# Mutating a minibinder against a pyridoxamine 5'-phosphate oxidase domain protein

The target is a pyridoxamine 5'-phosphate oxidase putative domain-containing protein from unclassified Oscillospiraceae.

Target sequence: MAFSISPEAAQAIRDKESVKIVATIGKEGIPHAAVKDSLKVLDDGTLAFYELLETSQTQKNLVYSIWFNKYVSVTVVTKDGRSYQLKGIPRRAVVAGRRFLKAYEEVQRTLGPDADLSAIWLIRPELEREGTYRVRREEEEALHPYELHVDRIAKEEYR

Starting binder sequence: SEAEAFVEKLKERYSPDKALIIMKNTLDDGGIYDPDDDEEIPVDVEEAKKVILKARKEEFGEN

Predicted complex (target, then binder):
Amino acid sequence: MAFSISPEAAQAIRDKESVKIVATIGKEGIPHAAVKDSLKVLDDGTLAFYELLETSQTQKNLVYSIWFNKYVSVTVVTKDGRSYQLKGIPRRAVVAGRRFLKAYEEVQRTLGPDADLSAIWLIRPELEREGTYRVRREEEEALHPYELHVDRIAKEEYR
Amino acid sequence: SEAEAFVEKLKERYSPDKALIIMKNTLDDGGIYDPDDDEEIPVDVEEAKKVILKARKEEFGEN
């Protein structure tokens, strides 16, 4: 069964103005979230980003994740406030070969000759959630029409 | 053994995290030769697995 992310989430990822955050946990169970500006969607739907720092906590957590099958969460927020959450288990870190060389050259073109590339992280998304508050609020009202707090405050019996 | 030499080379050349990445990739690829890399890794998958899992245990402290 091949899960694929929605066209809307893919477009949000491709938008350079979007904020793209990768959230991970490691052995200690402490959440870590970091902006990964290079996040992209590959042609086969795999998420990829470039880890530039050899000692990054994101990388340490992802190394744990590939060995112990831990999920990561990716949040994308567009400039106009739309939000998507993608979840999956990292599949591989590319550290050699033609794909790595191409990415290395791209990093140096973009950031200069002193820039380095530690790994390309590949994540297969398995779940997508709408995160935009207005959309989520409408969904909650339709499926779980709980009494609003203000309605309870106004009732005589609660005073 | 060739697998033990490979793991020791990784630990000498790379950070712990990078070495763990390479070891995981080696297991996942079954030790198959990569023509974009100068190194050939023997195809004795079971020996390589034992050595690499021992190294993983040492790095993650799984006692």
């Amino acid at each position: 069964m091949a899960f694929s992310i929605s066209p809307e989430a893919a477009q949000a990822i491709r938008d350079k103005e979007s904020v793209k955050i990768v959230a991970t946990i490691g052995k200690e169970g402490i959440p870590h979230a970091a902006v990964k500006d290079s996040l992209k969607v590959l042609d086969d739907g795999t998420l990829a980003f470039y880890e530039l720092l050899e000692t990054s906590q994101t990388q340490k957590n992802l190394v744990y994740s590939i060995w112990f099958n831990k999920y990561v969460s990716v949040t994308v927020v567009t400039k106009d406030g739309r939000s998507y959450q993608l979840k999956g288990i990292p599949r591989r870190a590319v550290v050699a070969g033609r794909r790595f060389l191409k990415a290395y050259e791209e990093v140096q073109r973009t950031l200069g000759p002193d820039a380095d590339l530690s790994a390309i992280w590949l994540i297969r998304p398995e779940l997508e959630r709408e995160g935009t508050y207005r959309v989520r609020r409408e969904e909650e009202e339709a499926l779980h029409p709980y009494e609003l707090h203000v309605d309870r405050i106004a009732k005589e019996e609660y005073r | 053994s060739e697998a033990e030499a490979f793991v020791e080379k990784l630990k000498e050349r790379y950070s712990p995290d990078k070495a763990l990445i390479i070891m995981k990739n080696t297991l996942d690829d079954g030790g198959i030769y990569d023509p974009d890399d100068d190194e050939e890794i023997p195809v004795d998958v079971e020996e390589a697995k034992k050595v690499i899992l021992k190294a993983r245990k040492e790095e993650f402290g799984e006692n």

All structures and mutation effects described here come from computational prediction, not from measurement.

## Asn63→Gln

The working design is at first the starting binder, whose last residue, Asn63, has no stable contact with the target. Is predicted binding diminished in the Asn63→Gln variant?

No, it is undiminished, but about level, so Asn63 stays. The longer glutamine reaches target Phe68, while binder Lys18 stops packing against target Glu54. The gain and loss may offset each other.

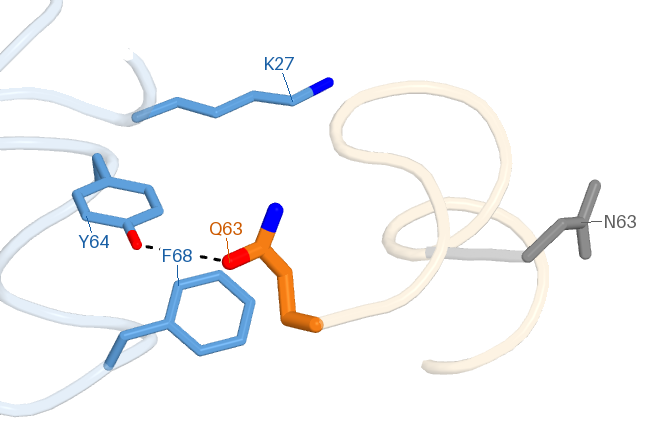
Asn63→Gln, with the old binder laid onto the new pose, showing the old side chain in gray, the new one in orange and target Lys27, Tyr64 and Phe68 in blue. Each close-up shows one of several predicted models, with close polar atoms joined by dashes; a bond that most other predictions lack is treated as absent in the text.

## Asp17→Gln

Asp17, in the binder's second helix, rests against target Lys60 and Val63 and forms a salt bridge with that lysine. Assuming the Asp17→Gln variant were built, would it be expected to outbind the working design?

Probably not; they would be even, and Asp17 is kept. Glutamine gives up the salt bridge but touches target Gln59 as well as Lys60 and Val63. Binder Leu20 also gains packing against target Trp67, so broader contact may compensate for the lost charge pair.

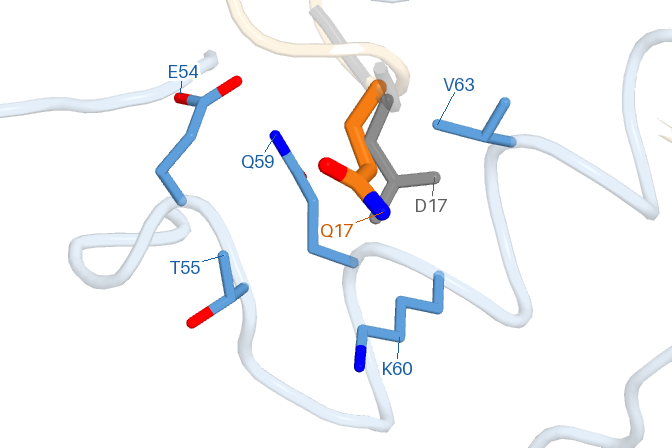
Asp17→Gln beside target Glu54, Gln59, Lys60 and Val63.

## Asp29→Tyr

Farther along the second helix, binder Asp29 forms a salt bridge with target Arg92. Is the Asp29→Tyr variant predicted to bind better than, worse than or the same as the working design?

About the same, so the mutation is not adopted. Tyrosine lies against Arg92, which binder Asn25 no longer touches, and binder Asp34 gains salt bridges to target Arg92 and Arg99. These contacts plausibly stand in for the original bridge.

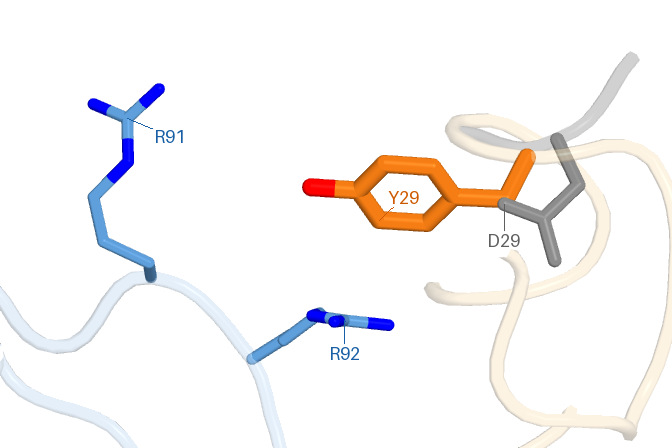
Asp29→Tyr with target Arg91 and Arg92.

## Glu62→Ala

Glu62, in the binder's tail, leans on target Phe68. Does Glu62→Ala diminish modelled binding?

No, it is essentially unchanged, and Glu62 remains. Alanine makes no lasting contact with the target, which suggests that this touch on Phe68 contributes little.

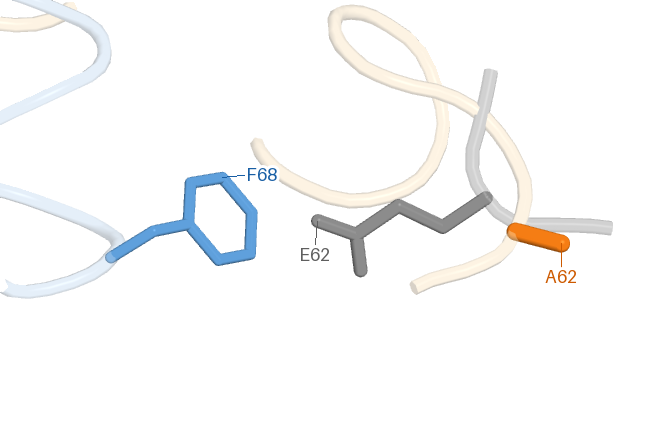
Glu62→Ala near target Phe68.

## Ser15→Glu

Binder Ser15, in the loop before the second helix, touches target Glu54 and hydrogen-bonds to it. If the Ser15→Glu variant were made, would we expect it to bind better than the working design?

Probably not; the two come out level, and Ser15 stays. Glutamate has no settled target contact, understandably for an acid near another acid, and binder Lys18 loses its packing against Glu54. The salt bridge between those two survives, which may be why the serine is dispensable.

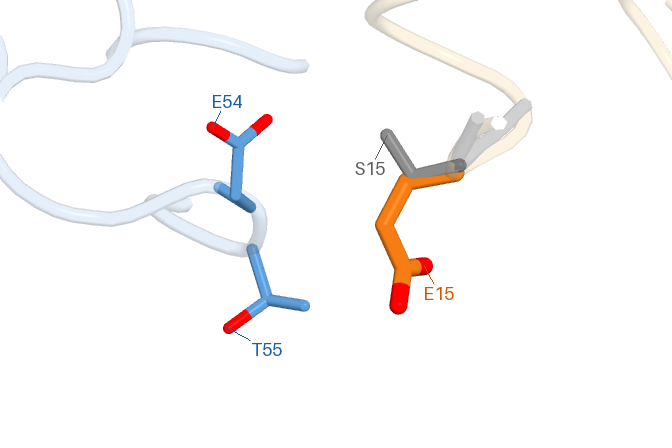
Ser15→Glu alongside target Glu54 and Thr55.

## Asn25→Leu

Asn25, in the binder's second helix, meets a target strand, lying against Arg92 and hydrogen-bonding to the backbone of Ala93. Is computed binding for Asn25→Leu better, worse or the same compared with the working design?

Worse, so Asn25 is retained. Leucine still touches Arg92, but its side chain cannot form a hydrogen bond. Binder Ser15 and Lys18 also lose packing against target Glu54. One likely cost is leaving the strand's backbone without its polar partner.

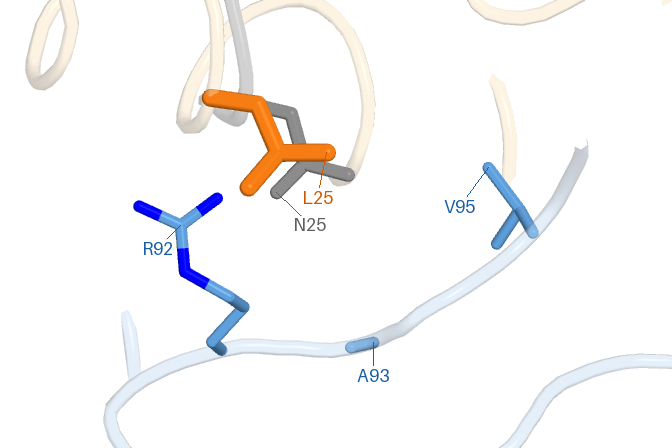
Asn25→Leu with target Arg92, Ala93 and Val95.

## Asp29→Thr

This design puts threonine in place of binder Asp29, the salt-bridge partner of target Arg92. Is predicted binding diminished in the Asp29→Thr variant?

Yes, it is diminished, and Asp29 stays. Threonine finds no consistent contact, and binder Asn25 loses its packing against Arg92 too. Since tyrosine is tolerated here, the requirement seems to be keeping the arginine engaged, whether or not this position is charged.

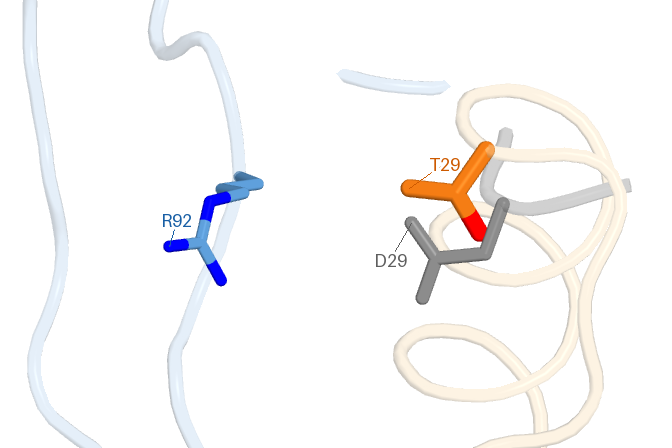
Asp29→Thr near target Arg92.

## Asn25→Asp

Aspartate resembles binder Asn25 in shape but brings a negative charge to its site against target Arg92 and the Ala93 backbone. Assuming the Asn25→Asp variant were built, would its expected binding beat the working design's?

Probably not; it would fall short, so it is set aside. Aspartate gains a salt bridge with Arg92 but loses the bond to Ala93. A carboxylate cannot donate a hydrogen bond as an amide can, and the charge pair apparently does not make up for that.

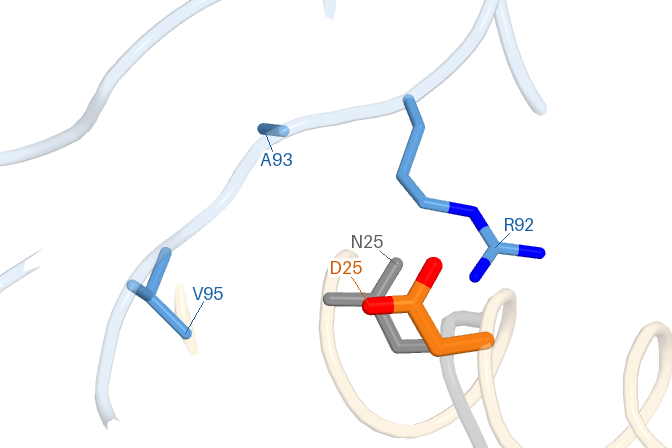
Asn25→Asp beside target Arg92, Ala93 and Val95.

## Lys24→Met

Lys24, in the binder's second helix, lies against Ile66 and Trp67 on a target helix. Does Lys24→Met make modelled binding better, worse or the same?

Worse, and the working design keeps Lys24. Methionine holds on to Trp67 but not Ile66, and the hydrogen bond from the backbone of binder Leu20 to Trp67 disappears, as does packing against target Glu54. Binder Asn25 does gain a hydrogen bond to target Arg92. Lysine may fit better because its carbon chain can cover nonpolar residues while its charged tip stays in water.

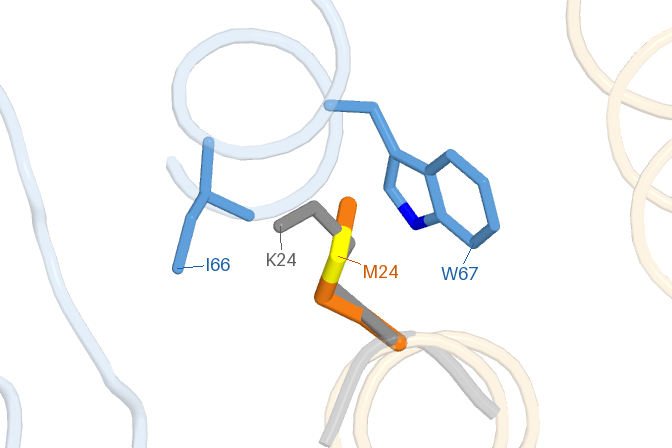
Lys24→Met with target Ile66 and Trp67.

## Leu20→Ile

Binder Leu20, one helical turn earlier, contacts target Val63, and its backbone hydrogen-bonds to target Trp67. Is computed binding diminished by Leu20→Ile?

Yes, so Leu20 remains. Isoleucine keeps the hydrogen bond but packs against Trp67 instead of Val63. Packing is also lost between binder Asp17 and target Lys60, and between binder Lys24 and target Ile66. Branching closer to the backbone probably changes how the helix sits.

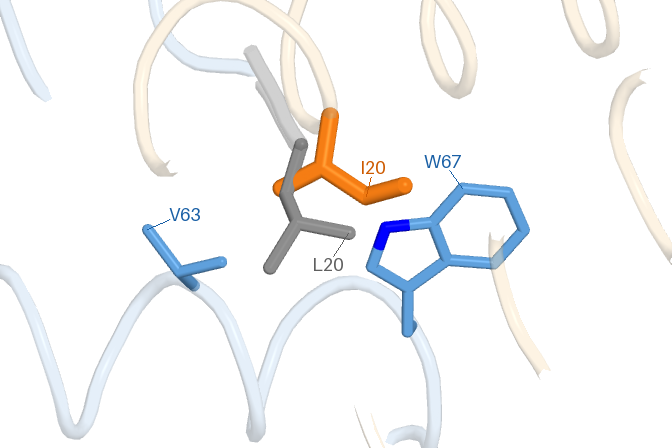
Leu20→Ile next to target Val63 and Trp67.

## Arg56→Ala

Arg56, in the binder's third helix, touches the rings of target Trp67 and Phe68. If the Arg56→Ala variant were built, would it be predicted to outbind the working design?

Most likely, yes, and it becomes the working design. Alanine touches only Trp67, but binder Leu20 and Met23 now pack against that tryptophan too. Removing a long, charged side chain seems to let nonpolar neighbors close around the ring.

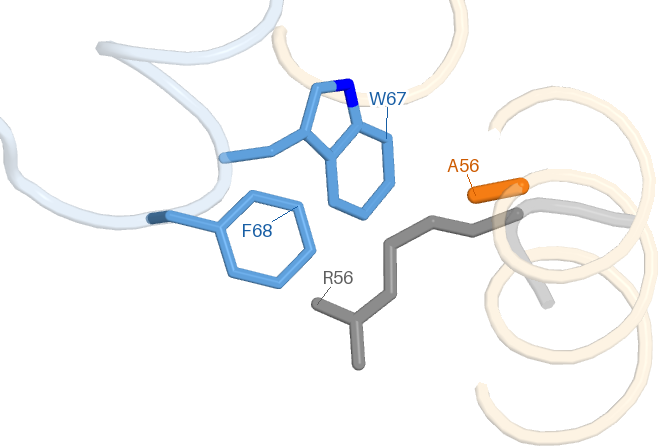
Arg56→Ala with target Trp67 and Phe68.

## Asn25→Tyr

With Ala56 in place, this design swaps in a large aromatic residue for binder Asn25, which contacts target Arg92 and the Ala93 backbone. Is predicted binding for Asn25→Tyr better, worse or the same?

Worse, so Asn25 stays. Tyrosine spreads over target Arg91, Arg92 and Ala93 and hydrogen-bonds to the backbone of the latter two. However, binder Ser15 loses its hydrogen bond to target Glu54, and binder Asp17 its packing against target Lys60. The ring's bulk may shift the helix. Taken with leucine and aspartate, this points to a need for a side chain that both donates a hydrogen bond and is compact.

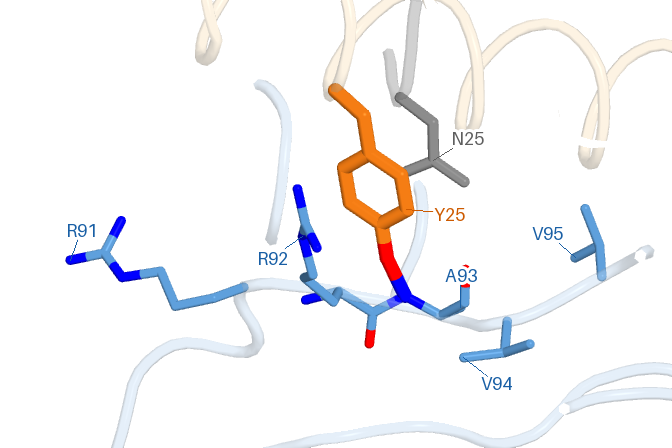
Asn25→Tyr along target Arg91, Arg92, Ala93, Val94 and Val95.

## Leu20→Lys

Binder Leu20 now rests against both Val63 and Trp67 of the target. Is modelled binding diminished in the Leu20→Lys variant?

Yes, it is diminished, and the mutation is dropped. Lysine preserves the Val63 contact and the backbone hydrogen bond to Trp67, but no longer packs against the ring. As isoleucine also suggests, leucine's particular nonpolar shape seems to suit this site, and a charge here may add a further cost.

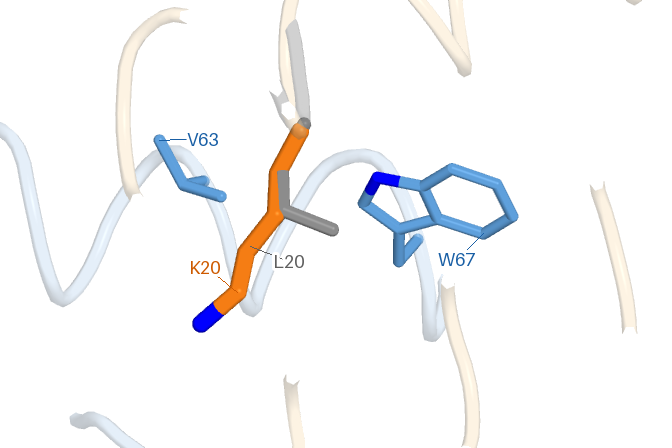
Leu20→Lys next to target Val63 and Trp67.

## Glu40→Leu

Glu40 sits in a binder loop and has no regular contact with the target. Assuming the Glu40→Leu variant were made, would we expect tighter binding than from the working design?

Probably not; they would be even, and Glu40 is kept. Leucine does not engage the target either, so the change in chemistry presumably has nothing to act on.

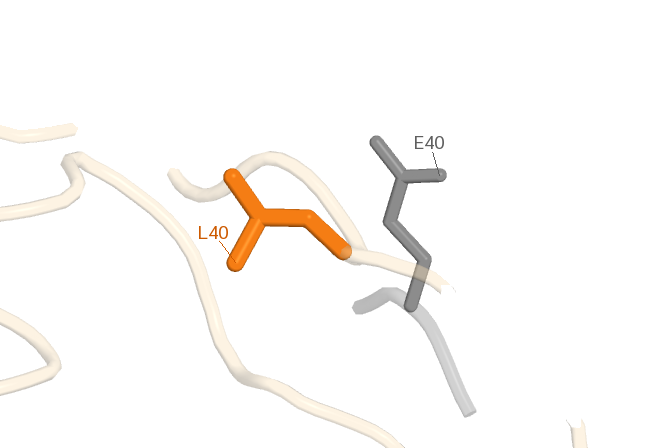
Glu40→Leu, with the old binder laid onto the new pose and no target residue near enough to draw.

## Ile52→Phe

Ile52, in the binder's third helix, only grazes target Trp67. Is the Ile52→Phe variant predicted to bind better than, worse than or the same as the working design?

Better, so Phe52 joins Ala56 in the working design. Phenylalanine packs against Trp67, as binder Leu53 now does, while binder Phe60 leaves that ring. Binder Lys57 reaches target Phe68, and binder Glu59 forms a salt bridge with target Lys60. The larger aromatic side chain probably fills space beside the tryptophan and helps the third helix settle against the target.

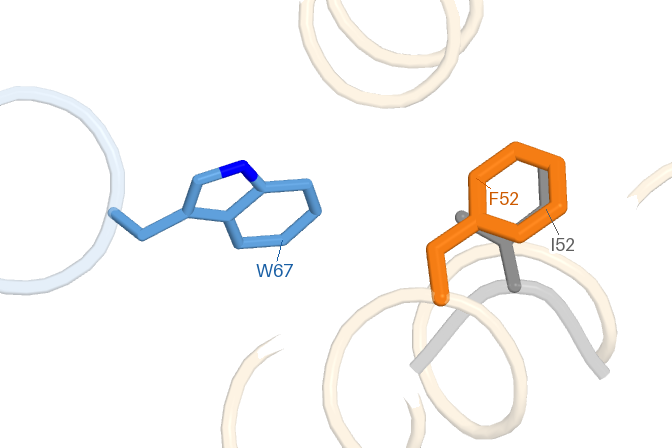
Ile52→Phe beside target Trp67.

## Asn63→Gln with Phe52 and Ala56

The binder's terminal Asn63 still lacks a stable target contact. Does Asn63→Gln diminish predicted binding in this setting?

No, it is about the same, and the working design stands. This time glutamine makes no lasting contact with Phe68 or any other target residue, consistent with the chain's end mattering little.

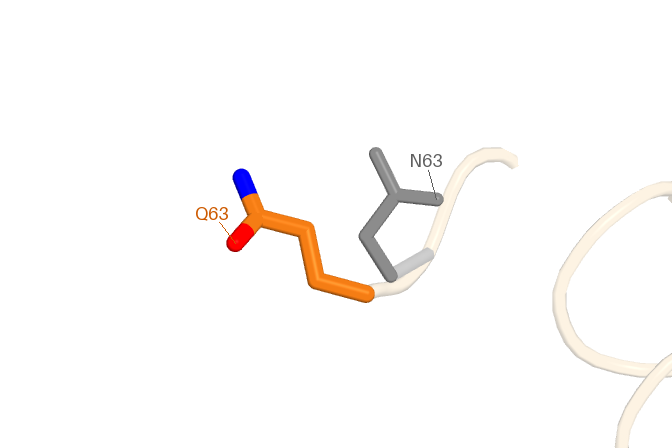
Asn63→Gln, with no target residue close enough to show.

## The final design and what the target favors

The best design overall is Ile52→Phe/Arg56→Ala, which is predicted to bind far better than the starting binder.

Final binder sequence: SEAEAFVEKLKERYSPDKALIIMKNTLDDGGIYDPDDDEEIPVDVEEAKKVFLKAAKEEFGEN

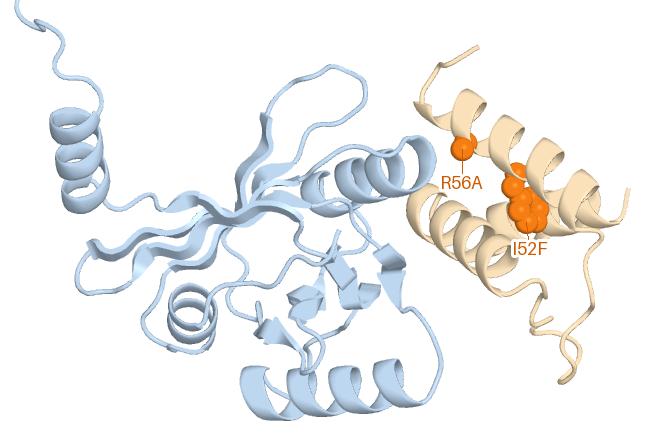
The whole final complex, with the target in pale blue, the binder in pale orange and the Ile52→Phe/Arg56→Ala side chains as orange spheres.

Above all, the predictions favor a close, largely nonpolar fit around target Trp67. Binder Leu20, Met23, Lys24 and Leu27 supply it from the second helix, and Phe52, Leu53 and Ala56 from the third. Size matters in both directions, with an aromatic ring preferred at binder position 52 and a small side chain at 56. Leucine is favored at 20, where it also reaches target Val63, and lysine at 24, where it also reaches target Ile66. Binder Ile21 and Phe60 cover nearby nonpolar surface, though no mutation tests their importance.

Along the target strand, the predictions favor a compact hydrogen-bond donor at binder position 25, where asparagine meets the backbone of target Ala93. Position 29 appears to need a side chain that engages target Arg92, as either aspartate or tyrosine does.

The predictions argue against isoleucine or lysine at binder position 20, methionine at 24, threonine at 29, and nonpolar, acidic or bulky replacements at 25. They are largely indifferent to the mutations tried at binder positions 15, 17, 40, 62 and 63.